# Editing an antibody against profilin

The target is a chelicerate profilin, a small actin-binding protein. The binder is an antibody Fv, with its heavy and light chains each numbered sequentially.

Target sequence: MSWQAYVDNQICSQVSCKIAVIAGLQDGTVWAKYEADEHSKITPEELKAIADTMKNNPGAFQETGIRFGGEKFFCLHAENNLLRGRKGSSALCIVATNTCLLAAATTDGFPPGQLNTVIEKLGDYLRSSNY

Starting design: VH: QVQLVQSGAEVKKPGSSVKVSCKASGYTFSYYIIHWVRQAPGQGLEWMGEILPLFDYIDYNQRFKGRVTITADESTSTAYMELSSLRSEDTAVYYCARVLRAPTGALDIWGQGTLVTVSS VL: DIVMTQTPLSLSVTPGQPASISCRSSQSLPKYPAQITRHWYLQKPGQSPQLLIYELSNRFSGVPDRFSGSGSGTDFTLKISRVEAEDVGVYYCMQFLDNLLTFGQGTKLEIK

Modelled complex:
């Protein structure tokens, strides 16, 4: 089961995504992604900035917001391993494991609890698999 | 101790089917991908497909054109591979193998192999 | 189709001498670090394959340190610094990429 299969079959099959991504925690290198359109783009630089802030000072997201896919999300929850955010009716969930980031932003109106369950469950599974 | 124990050798006629079992022990069965790999006599290794029971995820090598069916029974910690419409070139040793950690595909535990002989 | 080209297909080595086996993937660039998808196996006579090197360069538990792996891009290599009699068998490279698990043809290692 490839990294792209996790994005396609374990995230995007259950969540209506604008963006879904799995990336390297240390450098933001994208291992697999889904982007709904040309305006919803994720970059390694954006992902590395998120990962560094989660590691060093997750509380900073409460003041700056979370920049993801060229958009700014209001921070609802911030810990070293977990971010949850919102922009209008679009939800964001980001999970850090030992080696990677898992992140997805929903299309407008998708239930945020359902997003959080999917992303956090996949994160728990990957940690149990030594990621 | 982690192990995969396969069903015994089988002799089959062309056009029939074979179903090989692979019983896992010593780990949480549903959390690990099982691959099926075969080896014809004197030849290399050929991938057949994979299953991850936790997510009901199954994928096949398209070279078998729907002749292979992979299933799992979580209650018995057993994976199955069924190959239909058997031909003489399907004579091989069939292995199940566990992934060390997905998604890299490294196969850390292998079954002992099951010889399937297809002869008329 | 992804093709894994393994060279040489056969080696005959005097005990104590080094050996090197190379593998080349027909796929030009992986979508993630190539080292995490590339592995080496040994199949000793009459046995199932066993994992030697995973994720390009990590020795699996119980594998002697005379075995090492390296590579970049489409190419990766298994090296044995000093071949011993117990190293006899067929060596397979393997890649898992784009939902496809692909083996090299195998390299038969024999003792001279």
């Amino acid at each position: 089961m490839s990294w792209q299969a996790y994005v396609d079959n374990q995230i995007c099959s259950q969540v209506s995504c604008k963006i879904a991504v799995i990336a390297g925690l240390q450098d933001g290198t994208v291992w697999a992604k889904y982007e709904a359109d040309e305006h919803s783009k994720i970059t390694p630089e954006e992902l590395k900035a998120i990962a560094d802030t989660m590691k060093n000072n997750p509380g900073a997201f409460q003041e700056t917001g979370i920049r993801f896919g060229g958009e700014k999300f209001f921070c609802l929850h911030a810990e070293n391993n977990l971010l949850r955010g919102r922009k209008g009716s679009s939800a964001l969930c980001i999970v850090a494991t030992n080696t990677c980031l898992l992140a997805a932003a929903t299309t407008d109106g998708f239930p945020p609890g359902q997003l959080n369950t999917v992303i956090e469950k996949l994160g728990d599974y990957l940690r149990s698999s030594n990621y | 101790q982690v192990q995969l124990v396969q069903s015994g050798a089988e002799v089959k006629k062309p056009g029939s089917s074979v179903k090989v079992s692979c019983k896992a022990s010593g780990y949480t069965f549903s959390y690990y991908i099982i691959h099926w790999v075969r080896q014809a006599p004197g030849q290399g290794l050929e991938w057949m497909g994979e299953i991850l029971p936790l997510f009901d995820y199954i994928d096949y090598n398209q070279r078998f054109k729907g002749r292979v069916t992979i299933t799992a029974d979580e209650s018995t910690s057993t994976a199955y591979m069924e190959l239909s419409s058997l031909r003489s070139e399907d004579t091989a040793v069939y292995y199940c193998a566990r992934v060390l950690r997905a998604p890299t595909g490294a196969l850390d535990i292998w079954g002992q192999g099951t010889l399937v002989t297809v002869s008329s | 189709d992804i093709v894994m080209t393994q060279t040489p297909l056969s080696l005959s080595v005097t005990p104590g001498q080094p050996a090197s086996i190379s593998c080349r993937s027909s796929q030009s660039l992986p979508k993630y670090p190539a080292q995490i998808t590339r592995h080496w196996y040994l199949q000793k006579p009459g046995q199932s394959p066993q994992l030697l090197i995973y994720e390009l360069s990590n020795r699996f538990s119980g594998v002697p340190d005379r075995f090492s792996g390296s590579g970049s891009g489409t190419d990766f290599t298994l090296k044995i610094s000093r071949v011993e009699a117990e190293d006899v068998g067929v060596y397979y490279c393997m890649q898992f990429l784009d939902n496809l698990l692909t083996f090299g043809q195998g390299t038969k290692l024999e003792i001279k």

The site brings together both ends of profilin: Met1, Ser2 and the helix through Gln10, and the helix around Tyr125 with its tail ending at Tyr131. Profilin Trp31 joins them from a strand. All structures and effects described here are model predictions, untested by experiment.

Each variant is compared with the working design, the best so far, which is initially the starting design.

## 1. Heavy p.Tyr57Asn

Q: Heavy Tyr57, in CDR-H2, rests against profilin Met1, Ala5 and Asn9. Should p.Tyr57Asn be considered a gain-of-binding variant?

A: No, it is predicted to lose binding, so tyrosine stays. No reliable pose emerges, but asparagine is probably too small to cover the same surface.

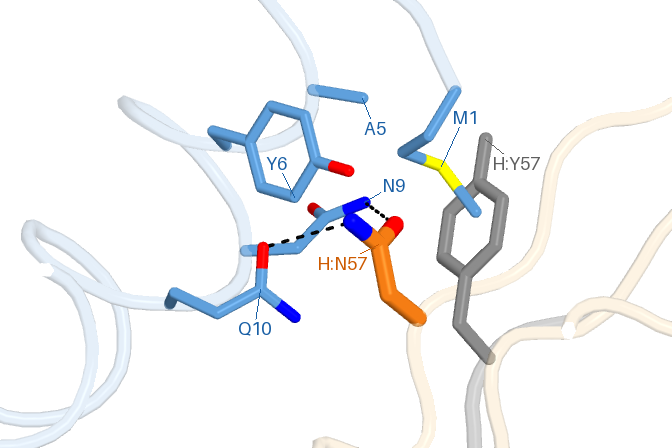
Heavy p.Tyr57Asn, old side chain gray and new orange, with profilin Met1, Ala5 and Asn9 in blue. Throughout, dashed lines are the polar contacts of just the one model drawn; the discussion ignores those that don't recur across predictions.

## 2. Heavy p.Phe55Gln

Q: Heavy Phe55, in CDR-H2, packs against profilin Gln10 and Tyr125. What is the expected effect of p.Phe55Gln?

A: It is expected to diminish binding greatly and is dropped. The new contacts are uncertain; a flexible amide is likely a poor substitute for a ring spanning both helices.

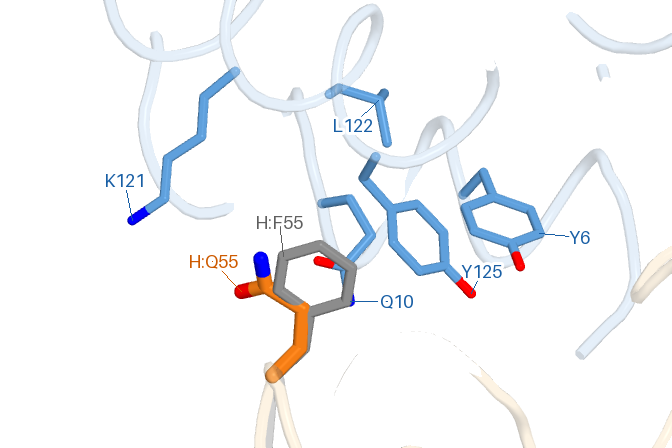
Heavy p.Phe55Gln with profilin Gln10 and Tyr125.

## 3. Heavy p.Tyr57Asp

Q: Heavy p.Tyr57Asp, replacing the ring against profilin Met1, Ala5 and Asn9, would impair recognition. True?

A: True, predicted recognition falls sharply, and tyrosine stays. The complex cannot be placed confidently. Aspartate may forfeit packing, as asparagine does, while adding the cost of burying a charge.

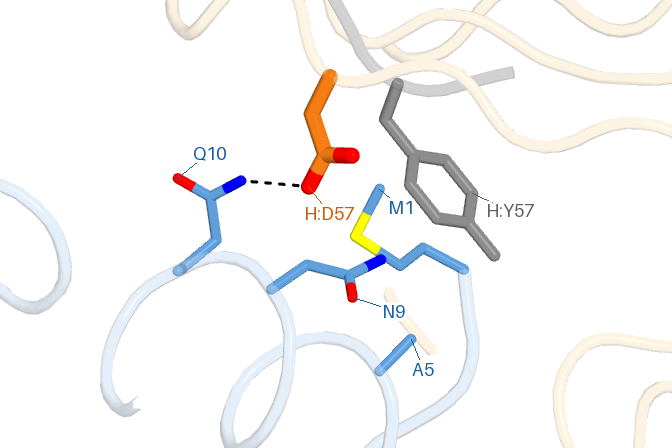
Heavy p.Tyr57Asp with profilin Met1, Ala5 and Asn9.

## 4. Heavy p.Ile33Glu

Q: Heavy Ile33, in CDR-H1, touches profilin Met1. Is p.Ile33Glu a gain-of-binding variant?

A: Yes, the predicted gain is large, and the edit enters the working design. Glutamate hydrogen-bonds to the Met1 backbone. Its negative charge may also suit profilin's amino terminus, which can be positively charged.

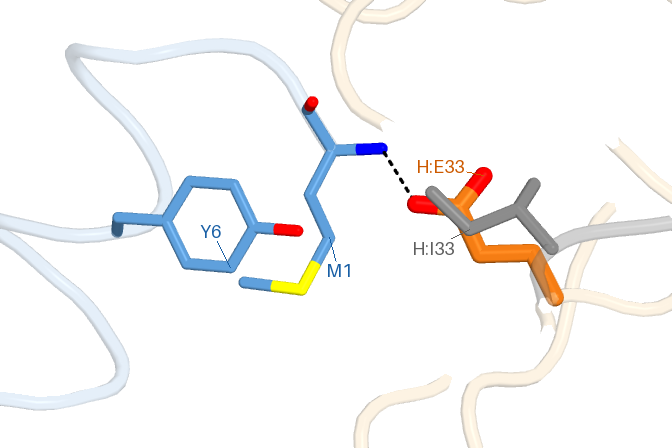
Heavy p.Ile33Glu with profilin Met1 and Tyr6.

## 5. Heavy p.Phe55Asn

Q: Heavy p.Phe55Asn puts a short amide in place of the ring against profilin Gln10 and Tyr125. What effect is expected?

A: Binding is expected to diminish greatly, so phenylalanine remains. With no dependable pose, lost aromatic packing is only a plausible explanation.

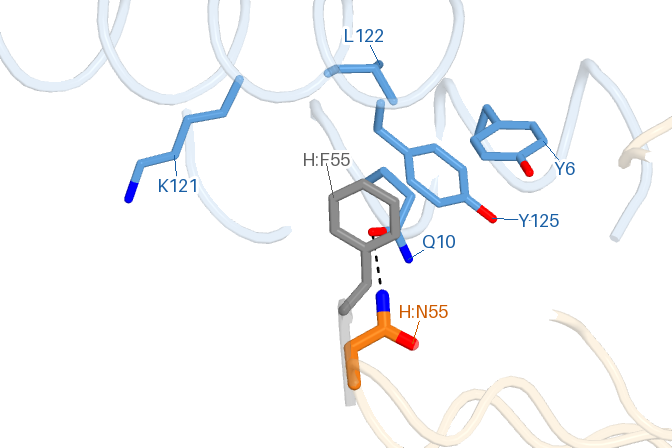
Heavy p.Phe55Asn with profilin Gln10 and Tyr125.

## 6. Light p.Asn99Gln

Q: Light Asn99, in CDR-L3, hydrogen-bonds to the backbone and side chain of profilin Ser2. Is it true that p.Asn99Gln would impair recognition?

A: Not true; predicted recognition stays about steady, and asparagine is retained. Glutamine loses the backbone bond but keeps the side-chain bond, which may suffice.

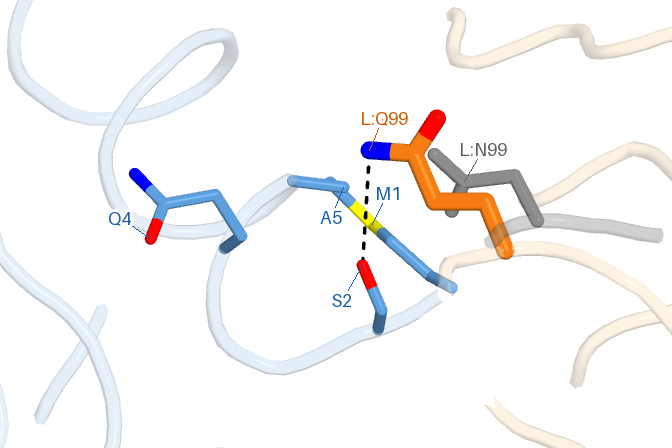
Light p.Asn99Gln with profilin Met1 and Ser2.

## 7. Heavy p.Phe55Pro

Q: Heavy Phe55 lies against profilin Gln10 and Tyr125. Should p.Phe55Pro count as a gain-of-binding variant?

A: No, the predicted loss is large, and the edit is dropped. No trustworthy pose results. Proline removes the aromatic surface and may also distort CDR-H2.

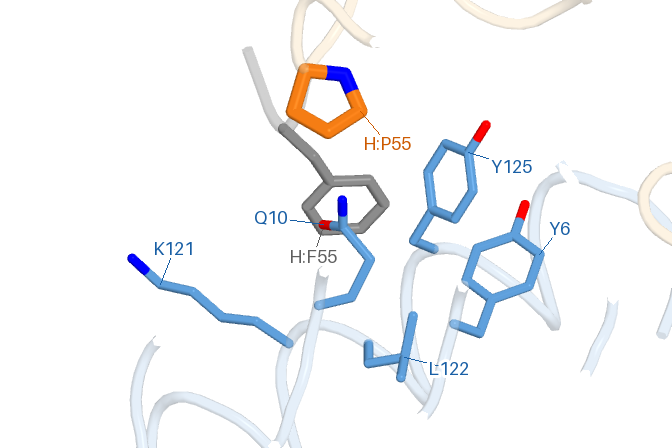
Heavy p.Phe55Pro with profilin Gln10 and Tyr125.

## 8. Heavy p.Phe55His

Q: Heavy p.Phe55His places a smaller, polar ring where phenylalanine meets profilin Gln10 and Tyr125. In short, what is the expected effect?

A: It is expected to diminish binding and is not kept. Histidine packs against Gln10 and hydrogen-bonds to it, which apparently does not repay losing contact with Tyr125.

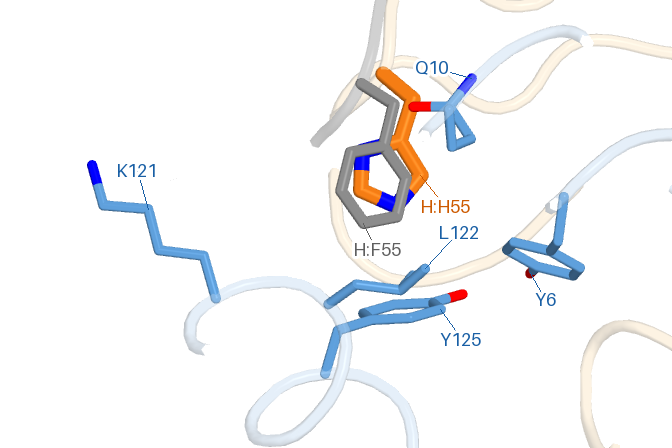
Heavy p.Phe55His with profilin Gln10 and Tyr125.

## 9. Heavy p.Phe55Val

Q: Heavy p.Phe55Val, trading the ring against profilin Gln10 and Tyr125 for a branched hydrophobic group, would impair recognition. True?

A: True, predicted recognition is severely impaired, so phenylalanine stays. Valine reaches Gln10 but misses Tyr125. Although heavy Arg101 gains contact with profilin Ser129, and light Ile36 with profilin Tyr131, hydrophobicity without reach seems insufficient here.

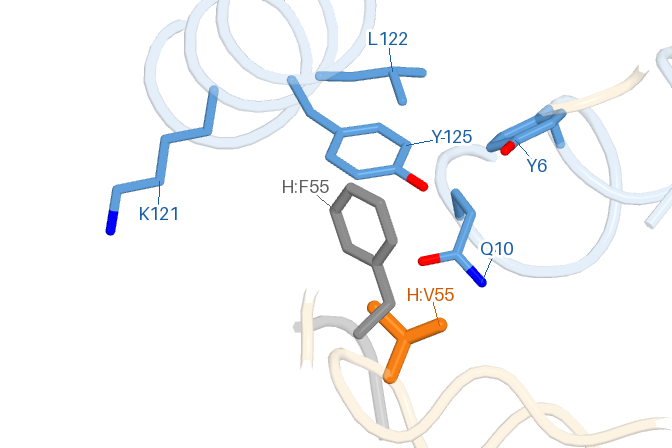
Heavy p.Phe55Val with profilin Gln10 and Tyr125.

## 10. Light p.Tyr32Asn

Q: Light Tyr32, in CDR-L1, leans on profilin Trp31. Is p.Tyr32Asn a gain-of-binding variant?

A: Yes, it is predicted to gain binding and joins heavy p.Ile33Glu in the working design. Asparagine keeps the Trp31 packing and adds a hydrogen bond to it. Light Ala34 now touches profilin Trp31 and bonds through its backbone to Trp3, while heavy Arg101 hydrogen-bonds to profilin Tyr131. The smaller residue may let CDR-L1 settle closer.

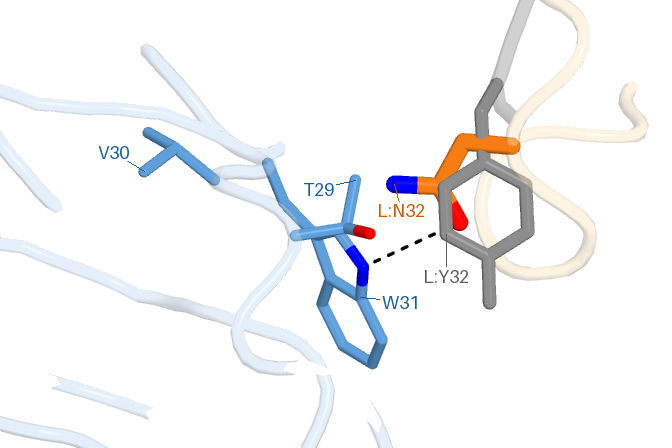
Light p.Tyr32Asn with profilin Thr29, Val30 and Trp31.

## 11. Heavy p.Tyr31Thr

Q: Heavy Tyr31, in CDR-H1, touches profilin Ser128 and hydrogen-bonds through its own backbone to Tyr125. What is expected of p.Tyr31Thr?

A: Essentially no effect on binding is expected, and tyrosine stays. Threonine loses the Ser128 contact but preserves the backbone bond, suggesting that the ring contributes little.

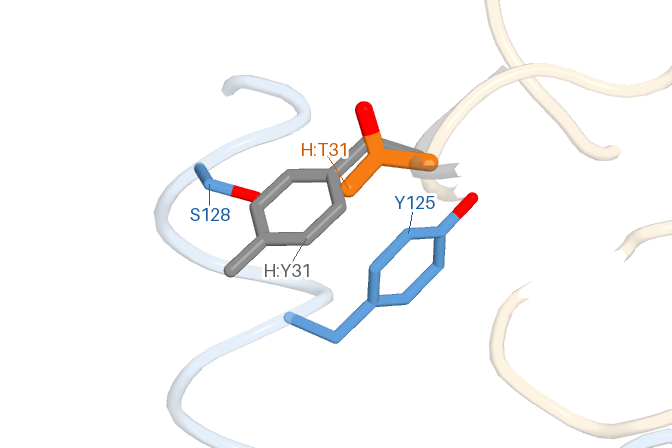
Heavy p.Tyr31Thr with profilin Tyr125 and Ser128.

## 12. Heavy p.Pro103Gly

Q: Heavy Pro103, in CDR-H3, sits against profilin Ser2, Trp3 and Tyr131. Is it true that p.Pro103Gly would impair recognition?

A: Not true; predicted recognition improves greatly, and the edit is carried forward. Glycine only grazes profilin Met1, Trp3 and Tyr6. Heavy Glu33 gains packing with profilin Met1, and heavy Phe55 with profilin Leu122. Heavy Arg101 trades its hydrogen bond to profilin Tyr131 for one to the Ser129 backbone, and light Asn32 loses its bond to profilin Trp31. Glycine's own contacts do not explain the gain; removing a rigid proline may let the wider interface fit better.

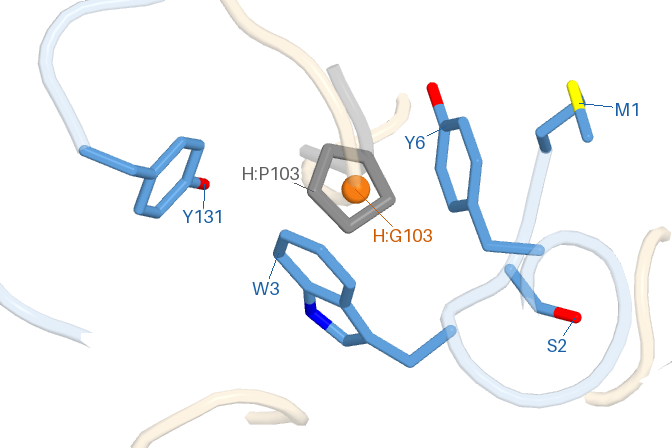
Heavy p.Pro103Gly with profilin Ser2, Trp3, Tyr6 and Tyr131.

## 13. Heavy p.Ala102Met

Q: Heavy Ala102, in CDR-H3, touches profilin Tyr125 and hydrogen-bonds through its backbone to Ser129 and Tyr131. Is p.Ala102Met a gain-of-binding variant?

A: No, predicted binding is about neutral, so alanine stays. Methionine contacts profilin Trp3, Tyr6, Tyr125, Leu126, Ser129 and Tyr131, and heavy Leu52 gains contact with profilin Tyr6. The backbone bond to Tyr131 survives, but losing the one to Ser129 and immobilizing a long side chain may offset the extra packing.

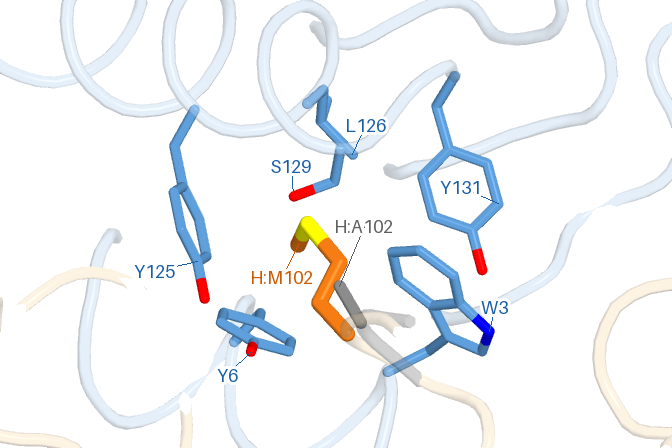
Heavy p.Ala102Met with profilin Trp3, Tyr125, Ser129 and Tyr131.

## 14. Heavy p.Phe55Asn

Q: In the current working design, heavy Phe55 contacts profilin Gln10, Leu122 and Tyr125. What is the expected effect of p.Phe55Asn here?

A: It is expected to diminish binding, though less severely than in variant 5, and is dropped. Asparagine touches Gln10 and hydrogen-bonds to it; giving up Leu122 and Tyr125 probably costs more than that bond returns.

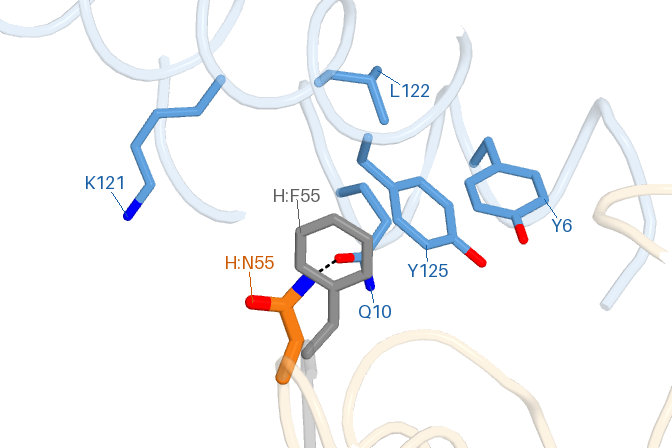
Heavy p.Phe55Asn with profilin Gln10, Leu122 and Tyr125.

## What the predictions favor

The best design is variant 12, combining heavy p.Ile33Glu, light p.Tyr32Asn and heavy p.Pro103Gly. Its predicted binding is far better than the starting design's.

Final design: VH: QVQLVQSGAEVKKPGSSVKVSCKASGYTFSYYEIHWVRQAPGQGLEWMGEILPLFDYIDYNQRFKGRVTITADESTSTAYMELSSLRSEDTAVYYCARVLRAGTGALDIWGQGTLVTVSS VL: DIVMTQTPLSLSVTPGQPASISCRSSQSLPKNPAQITRHWYLQKPGQSPQLLIYELSNRFSGVPDRFSGSGSGTDFTLKISRVEAEDVGVYYCMQFLDNLLTFGQGTKLEIK

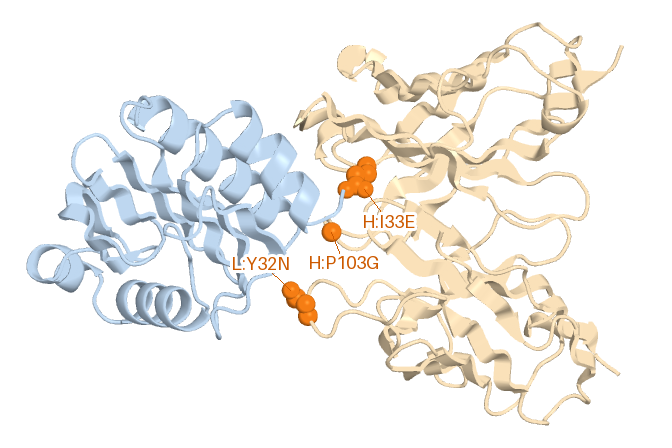
The final complex, with profilin pale blue, the antibody pale orange and the edited side chains as orange spheres.

The predictions favor aromatic rings against profilin's helices. Heavy Phe55 spans profilin Gln10, Leu122 and Tyr125, while heavy Tyr57 covers profilin Met1 and Asn9. Every replacement tried at either position fares worse. Heavy Leu52 and Leu54 add hydrophobic cover for profilin Tyr125.

At profilin's ends, they favor hydrogen-bonding partners: acidic heavy Glu33 and Glu50 for the target's Met1 backbone, an amide at light position 99 for its Ser2, and heavy Arg101 with the heavy Ala102 backbone for its tail. A compact amide at light position 32 suits profilin Val30 and Trp31, and glycine is preferred to proline at heavy position 103.

They argue against shrinking the CDR-H2 rings, even in exchange for a hydrogen bond, and against assuming that more contact from a larger side chain means a better design.